Much of this site on the target, a WXG100 family type VII secretion target from Lachnotalea sp. AF33-28, is helical surface where leucines, isoleucines and aromatic rings lie among charged residues. A binder must cover the nonpolar side chains without stranding a charge or forcing like charges together. Every structure and outcome here is computed, and none is measured.

Target sequence: MTGEEIDREYQRAAMRAEELESLAAGLRRLSGEEYESALSDIRCAWRGESAQQYLRRANELSQEIMHCSAELLMSAQSLRAEAAAVRDAKKRAAVRAN

The starting design is a 90-residue minibinder: MSDKDEKRKDKKDIKKILKIFDKWDEDLEGVLKTVKKWRKSDDDGSSDQIRELKKALIKLFKWIKELKDILKKQVKKFDKDDDDDKKEKK

The predicted pose of the binder on its target:
Amino acid sequence: MTGEEIDREYQRAAMRAEELESLAAGLRRLSGEEYESALSDIRCAWRGESAQQYLRRANELSQEIMHCSAELLMSAQSLRAEAAAVRDAKKRAAVRAN
Amino acid sequence: MSDKDEKRKDKKDIKKILKIFDKWDEDLEGVLKTVKKWRKSDDDGSSDQIRELKKALIKLFKWIKELKDILKKQVKKFDKDDDDDKKEKK
Repeated sequence: MTGEEIDREYQRAAMRAEELESLAAGLRRLSGEEYESALSDIRCAWRGESAQQYLRRANELSQEIMHCSAELLMSAQSLRAEAAAVRDAKKRAAVRAN
Repeated sequence: MSDKDEKRKDKKDIKKILKIFDKWDEDLEGVLKTVKKWRKSDDDGSSDQIRELKKALIKLFKWIKELKDILKKQVKKFDKDDDDDKKEKK
């Protein structure tokens, strides 16, 4: 396997990691400034026991969205780390064969 | 400011929030489209990661739908208070 083929494999994995990272960023926008602004407006505008229940559930949703974003970022980091390890191992093997 | 003025402001704020959630539905659909595209290219063993993402997206969809339902019920509750006020004037 040539060095160019090894680098192409690495670039494919990096591109997939970037797609996971982009997806995580999309989820972070869903739970980001607009969502927090909406929660703040609810807290100011809606009072009582029903509002407290709603705000607890809204906080749970925000945490779930952020958890999904974190899981996607962890998957991207794992993919990048594995691809780098495979790239390094294959390059060392190619040098020894030559 | 009176209690009735506060309730009318609260109703307007809740309707604004419902529009934000409608925008979230569009963003969620975009994320789902990306997941479907990723599944076609899973020959490198990423299927478990995409499966977990699908579970998370289904949970997000369900929670957003539930939040929207709660807000819609509150708006209807405000509308019923207005109907009761009209009934008293008869």

It has no reliably predicted pose on the target. All edits are to the binder, and each mutant is made from, and compared with, the best design so far.

## Mutant 1

With F21→L and V31→I, the binder is predicted to hold the target less firmly. Both edits keep the first helix nonpolar. Neither version docks convincingly, so contacts cannot explain the decline.

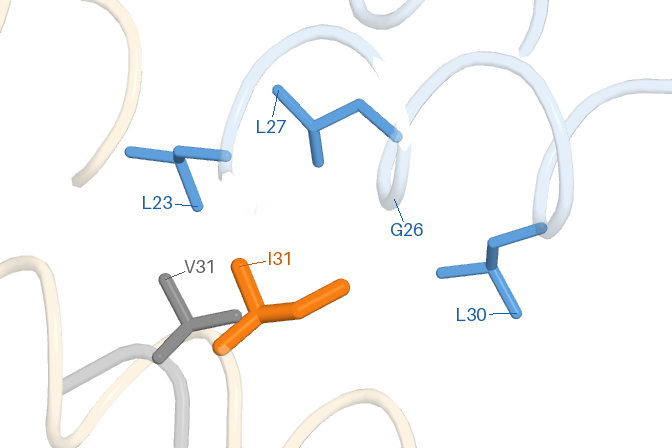
V31→I near target L23, G26, L27 and L30, with the old side chain gray, the new one orange and target residues blue. These views use one predicted model apiece and draw its polar contacts as dashes; only those that persist from model to model count as bonds in the text.

## Mutant 2

The computed effect of D43→N and L67→W on binding is unfavorable. One removes a loop charge and the other adds bulk to the second helix, again with no dependable pose to interpret.

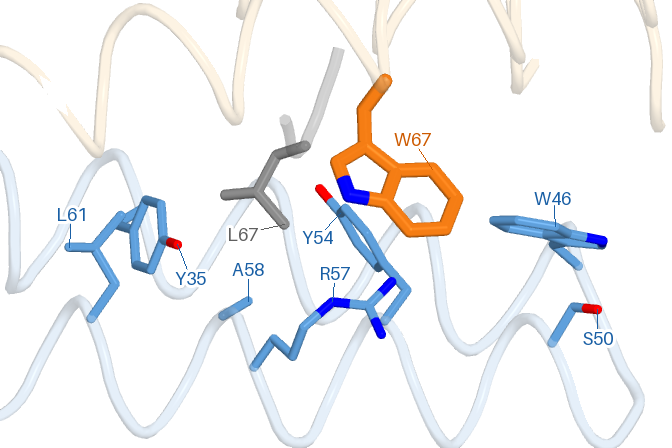
L67→W near target Y35, Y54, R57 and L61.

## Mutant 3

When I14→K and I70→V are introduced, predicted binding declines. Each helix loses some hydrophobic character, but the placement remains too uncertain to say why.

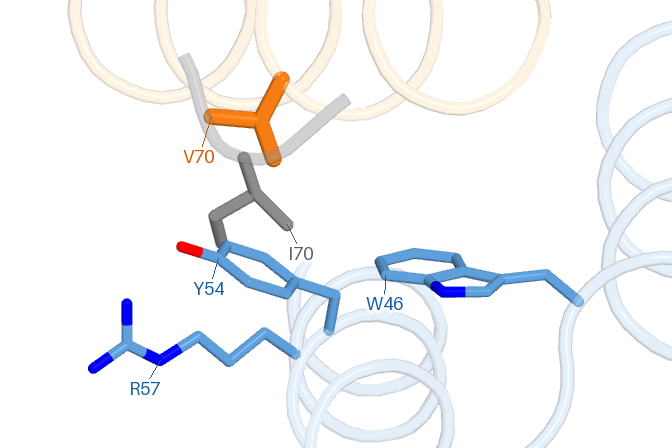
I70→V near target W46, Y54 and R57.

## Mutant 4

With D13→Y and K23→E, the modelled hold on the target is weaker. The first helix gains a ring and reverses a charge, yet still finds no clear position. The starting design stays the best so far.

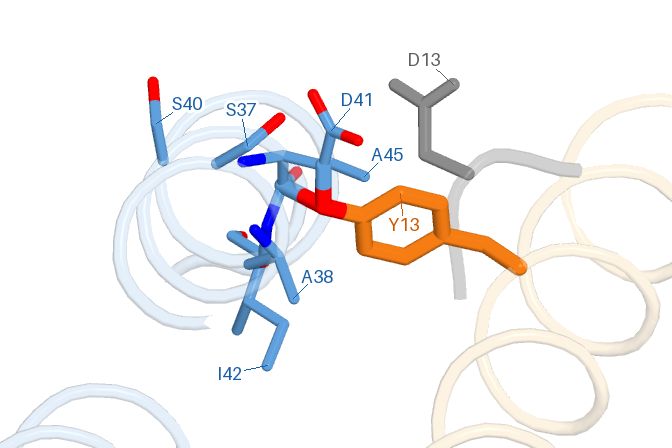
D13→Y near target S37, D41, I42 and A45.

## Mutant 5

The predicted effect of D13→A and Q74→R is strongly favorable. A credible pose appears, with binder A13 against target D41 and I42, and binder R74 against target W46. Removing an aspartate may relieve repulsion from D41, though tyrosine, paired with K23→E, brought no benefit there. Arginine can also lie favorably against an indole ring. Either edit could be responsible, and both are carried forward.

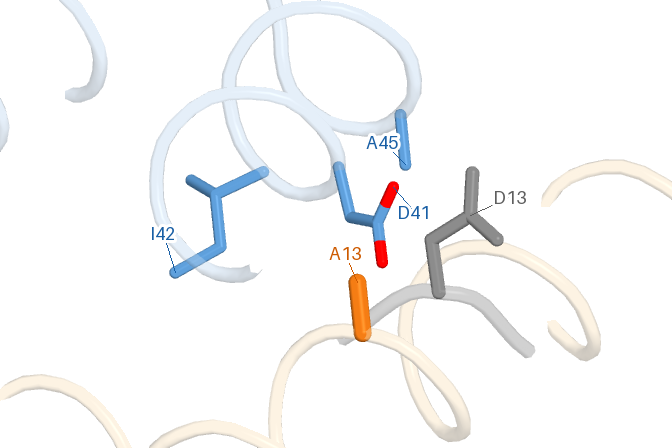
D13→A near target D41, I42 and A45.

## Mutant 6

When I20→V and V31→T are introduced, computed binding declines. In the first helix, position 20 still meets target E34 and Y35, and position 31 still meets target L23. Threonine's hydroxyl may suit that leucine poorly. Binder Q49 gains a hydrogen bond to target S75, but the mutant is dropped.

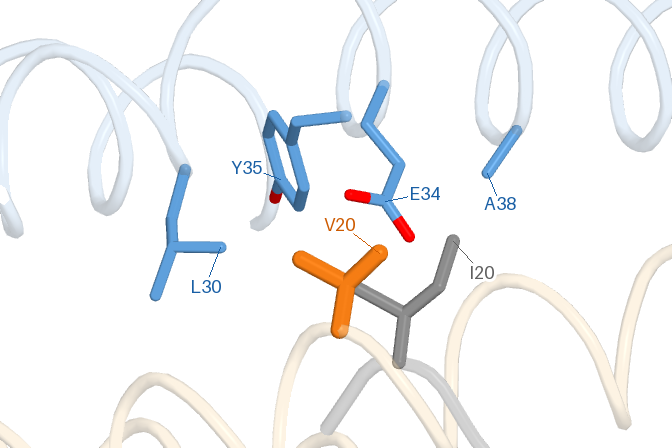
I20→V near target L30, E34, Y35 and A38.

## Mutant 7

With L60→A and W63→L, the binder is predicted to hold the target far more firmly. Both second-helix side chains shrink. Position 60 gives up packing against target E64, I65 and C68, and only grazes the surface. Position 63 keeps target E60 and L61 but leaves E64.

Elsewhere, binder V31 reaches target L72 and binder L53 reaches target E71, while binder W24 loses its hydrogen bond to the target's L30 backbone. Less bulk plausibly lets the helices seat better. Both edits are kept.

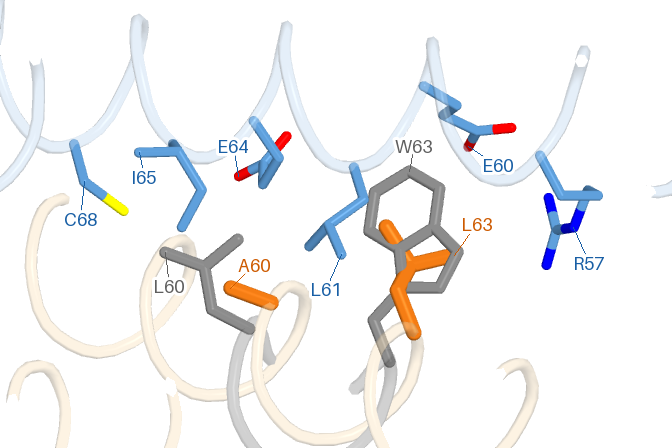
W63→L and L60→A near target E60, L61, E64, I65 and C68.

## Mutant 8

The modelled effect of W38→S and R74→W is strongly unfavorable. Binder W38 had covered target R16, L20 and L79, and binder R74 had rested on target W46. Now the pose becomes unreliable. Serine is probably too small to replace that cover, but the other edit may also contribute.

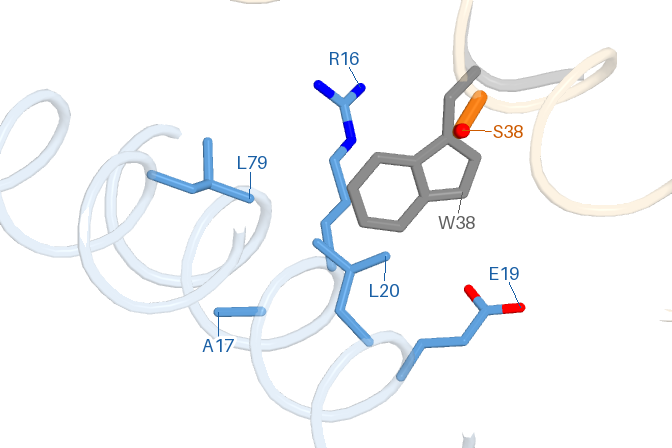
W38→S, laid onto the earlier design's pose, near target R16, L20 and L79.

## Mutant 9

When I20→E and W38→Y are introduced, predicted binding falls sharply. Where isoleucine lay against target E34 and Y35, glutamate now sits close to E34, a likely source of repulsion. Binder Y38 keeps target R16 and L20, loses L79 and hydrogen-bonds to E19. The pose shifts, separating binder A13 from target I42 and breaking the backbone hydrogen bond from binder L67 to target Y54.

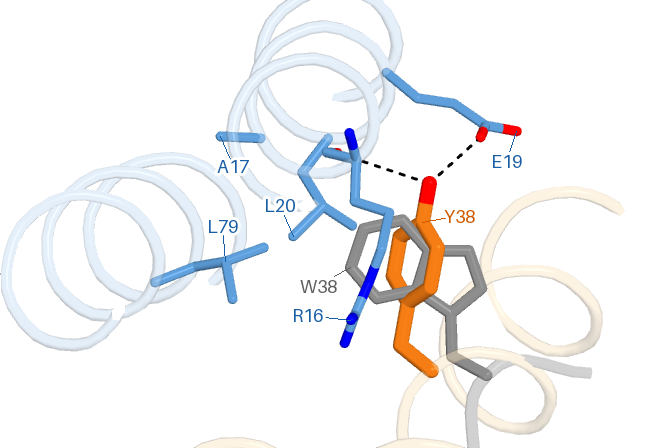
W38→Y near target R16, E19, L20 and L79.

## Mutant 10

With I20→V and W24→F, the binder is expected to hold the target more firmly. Binder V20 keeps target E34 and Y35, and binder F24 covers the same target residues as tryptophan did: L30, S31, Y35, L61 and I65. The smaller, wholly nonpolar ring may fit this largely hydrophobic patch better.

Binder K23 gains a salt bridge to target E34, while binder K16 and L63 reach target S37 and R57, respectively. I20→V also appeared in the weaker mutant 6, which points toward F24 without isolating it. Both edits are carried forward.

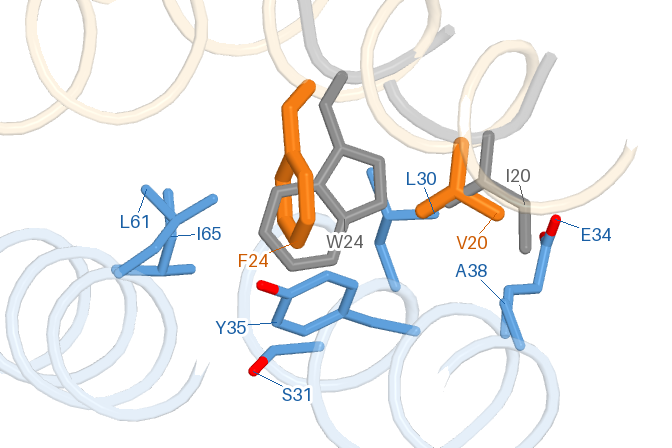
W24→F and I20→V near target L30, E34, Y35, L61 and I65.

## Mutant 11

The computed effect of D27→I and D69→K is essentially nil. Binder I27 settles against target G26 and L27, which aspartate only brushed, and position 69 makes no lasting contact either way. Binder T34 leaves target E19 and L23, and binder L57 leaves target C68, perhaps cancelling the gain. Neither edit is kept.

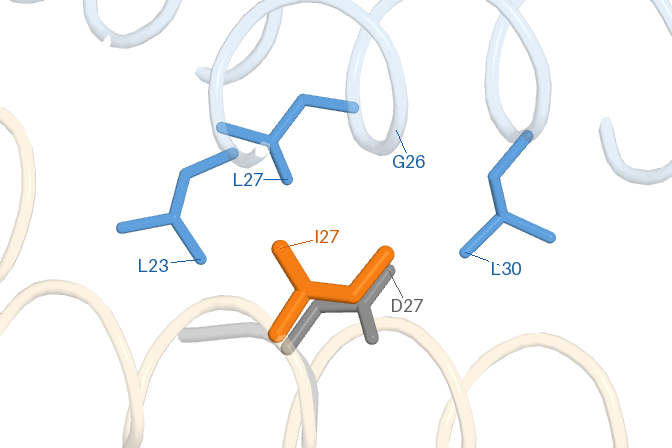
D27→I near target L23, G26, L27 and L30.

## Mutant 12

When E52→L and I70→M are introduced, predicted binding holds steady. In the second helix, position 52 hardly meets target E71 in either form, and methionine rests on target Y54 as isoleucine did, suggesting that either nonpolar chain serves. Binder L57 loses target C68, and the best design so far stands.

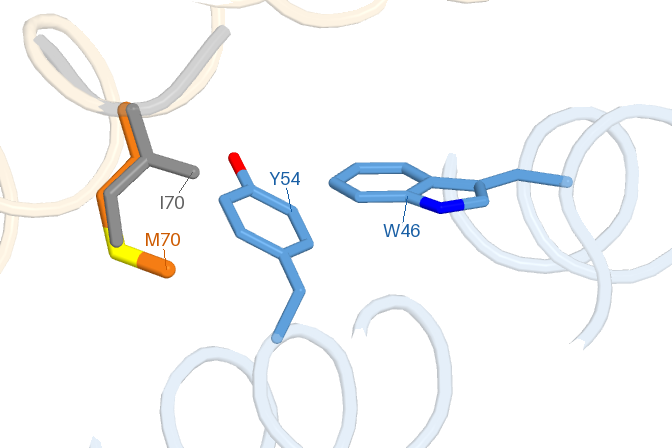
I70→M near target W46 and Y54.

## Mutant 13

With W38→I and E52→K, the modelled hold is about as firm as before. Binder I38 keeps target R16 and L20 and reaches L79, so a ring seems unnecessary here. Binder K52 stays marginal to target E71 despite their opposite charges. Binder T34 gains target L20, while binder L53 and L57 lose target C68. The edits are set aside.

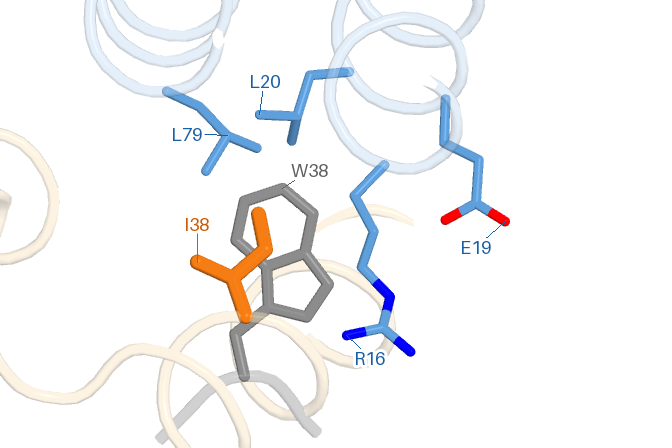
W38→I near target R16, E19, L20 and L79.

## Mutant 14

The predicted effect of D10→E and D27→I is negligible. The longer E10, in the binder's first helix, reaches target W46, which aspartate only skimmed. Binder I27 again meets target G26 and L27, with the same losses at binder T34 and L57 as in mutant 11. Added contact need not mean added affinity, and neither edit is kept.

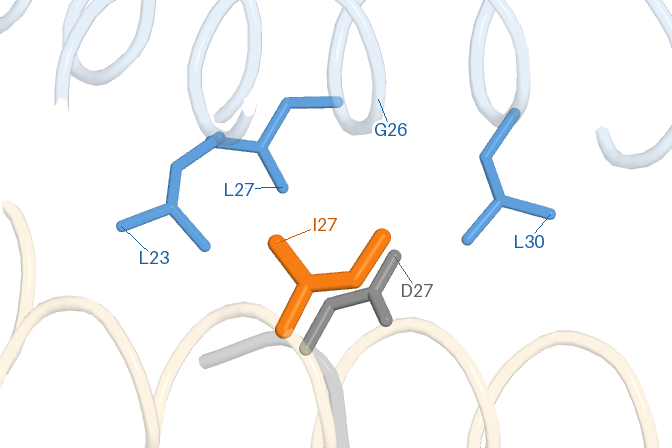
D27→I beside target L23, G26, L27 and L30.

## Mutant 15

When Q49→E and L67→W are introduced, computed binding drops steeply. Binder Q49 had hydrogen-bonded to target S78. Binder L67 had nestled among target Y54, R57, A58 and L61, with a backbone hydrogen bond to Y54. No trustworthy pose remains. Tryptophan may overfill this space, though the new charge could also matter.

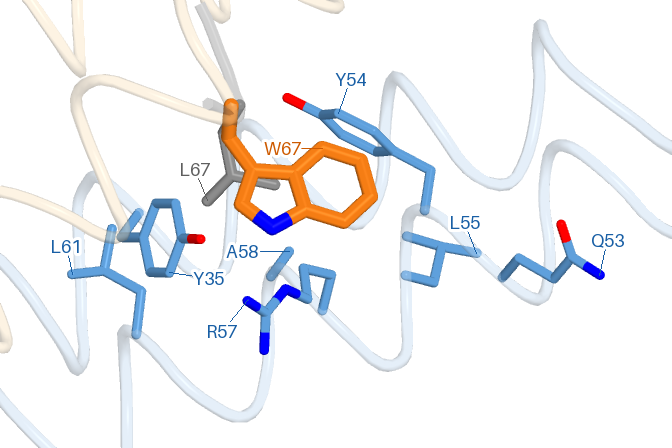
L67→W, laid onto the earlier design's pose, near target Y54, R57, A58 and L61.

## Mutant 16

With L63→H and L67→V, the binder is predicted to hold the target far less firmly. Binder L63 had lain across target R57, E60 and L61, a helical turn from L67, and the model can no longer place the binder reliably. Histidine is more polar, while valine is shorter and less suited to a helix. Either could disrupt this patch.

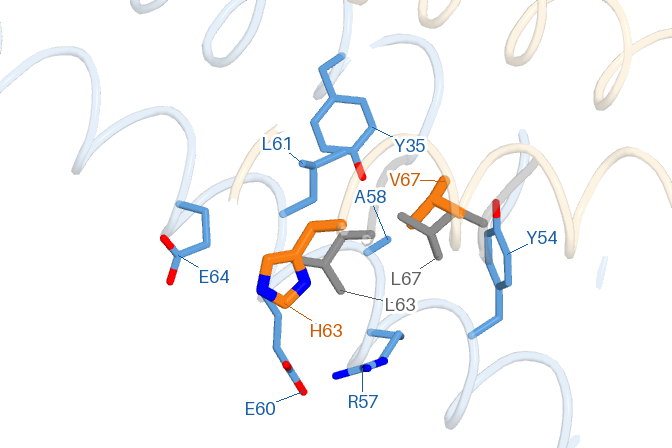
L67→V and L63→H, laid onto the earlier design's pose, near target Y54, R57, E60 and L61.

## Mutant 17

The modelled effect of L28→M and L53→H is roughly neutral. Binder M28 only grazes target L27 and I65, where leucine packed. Binder H53 keeps target E71 and L72, and trades C68 for a hydrogen bond to S75. Binder W38 also reaches target S75, but binder E52 nears the like-charged target E71, and binder L57 and L63 lose target C68 and E60, respectively. Gains and losses seem to balance, and the edits are dropped.

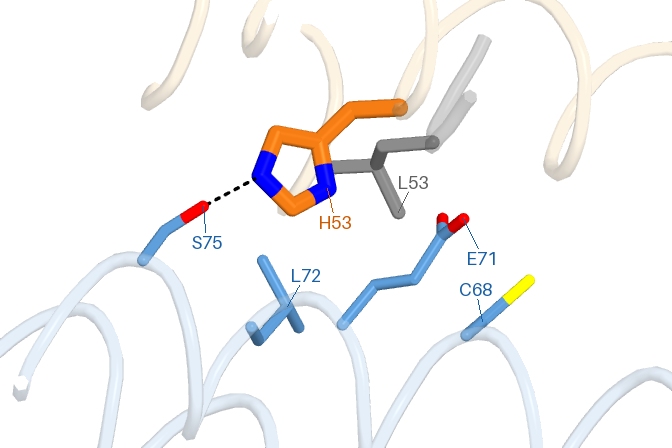
L53→H near target C68, E71, L72 and S75.

## Mutant 18

When F21→L and L67→I are introduced, predicted binding declines sharply. Binder L21 scarcely reaches target Y35 and L61, which the ring covered. Binder I67 loses target A58 and the backbone hydrogen bond to Y54, suggesting that shape matters even at equal size. Binder S41 and D42 gain polar contacts with target R16, while binder K9, T34 and L57 each lose packing. Neither edit can be blamed alone.

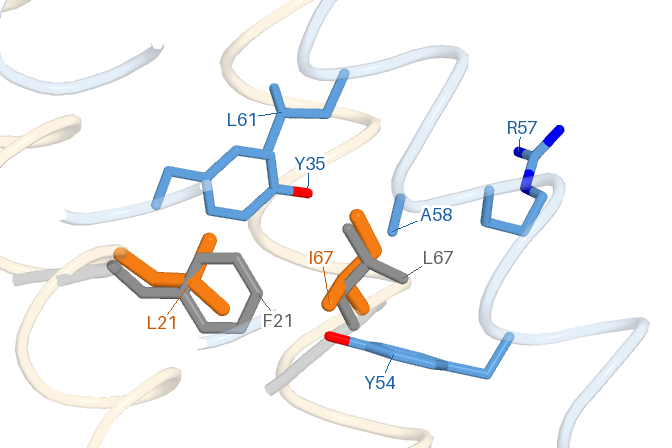
L67→I and F21→L near target Y35, Y54, A58 and L61.

## What the target wants

The best design overall is mutant 10, predicted to bind far better than the start. It carries D13→A, I20→V, W24→F, L60→A, W63→L and Q74→R.

Final sequence: MSDKDEKRKDKKAIKKILKVFDKFDEDLEGVLKTVKKWRKSDDDGSSDQIRELKKALIKAFKLIKELKDILKKRVKKFDKDDDDDKKEKK

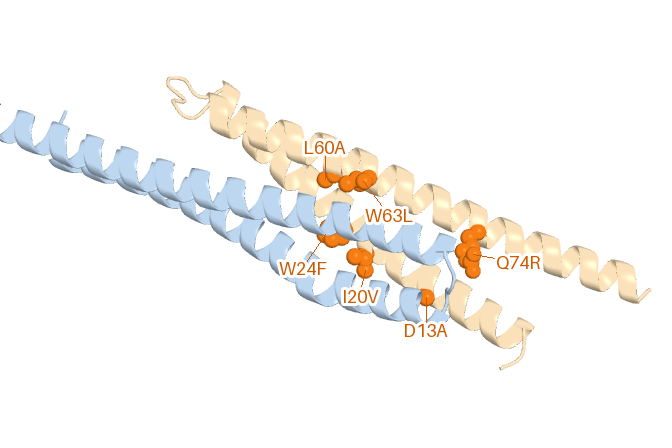
The final complex, with the target pale blue, the binder pale orange and side chains that differ from the start as orange spheres.

The predictions favor a nonpolar core built from both binder helices. The first places I17, V20, F21 and F24 around target Y35. The second lays L63, I64 and L67 against target L61, and I70 and L71 against target Y54. Leucine looks especially well suited to position 67, since every replacement fared worse, although always alongside another edit.

They also favor a small side chain at binder positions 13 and 60, arginine at 74 against target W46, and a sizeable hydrophobe at 38 over target L20. Around this core, binder K16, K23, K37 and E66 form salt bridges with target D41, E34, E19 and R57, respectively. Binder positions 27, 52 and 69 appear tolerant.

The predictions argue against acids facing target E34 or D41, extra bulk at binder positions 60, 63 and 67, and losing the ring at 21. Because edits came in pairs, these preferences remain inferences.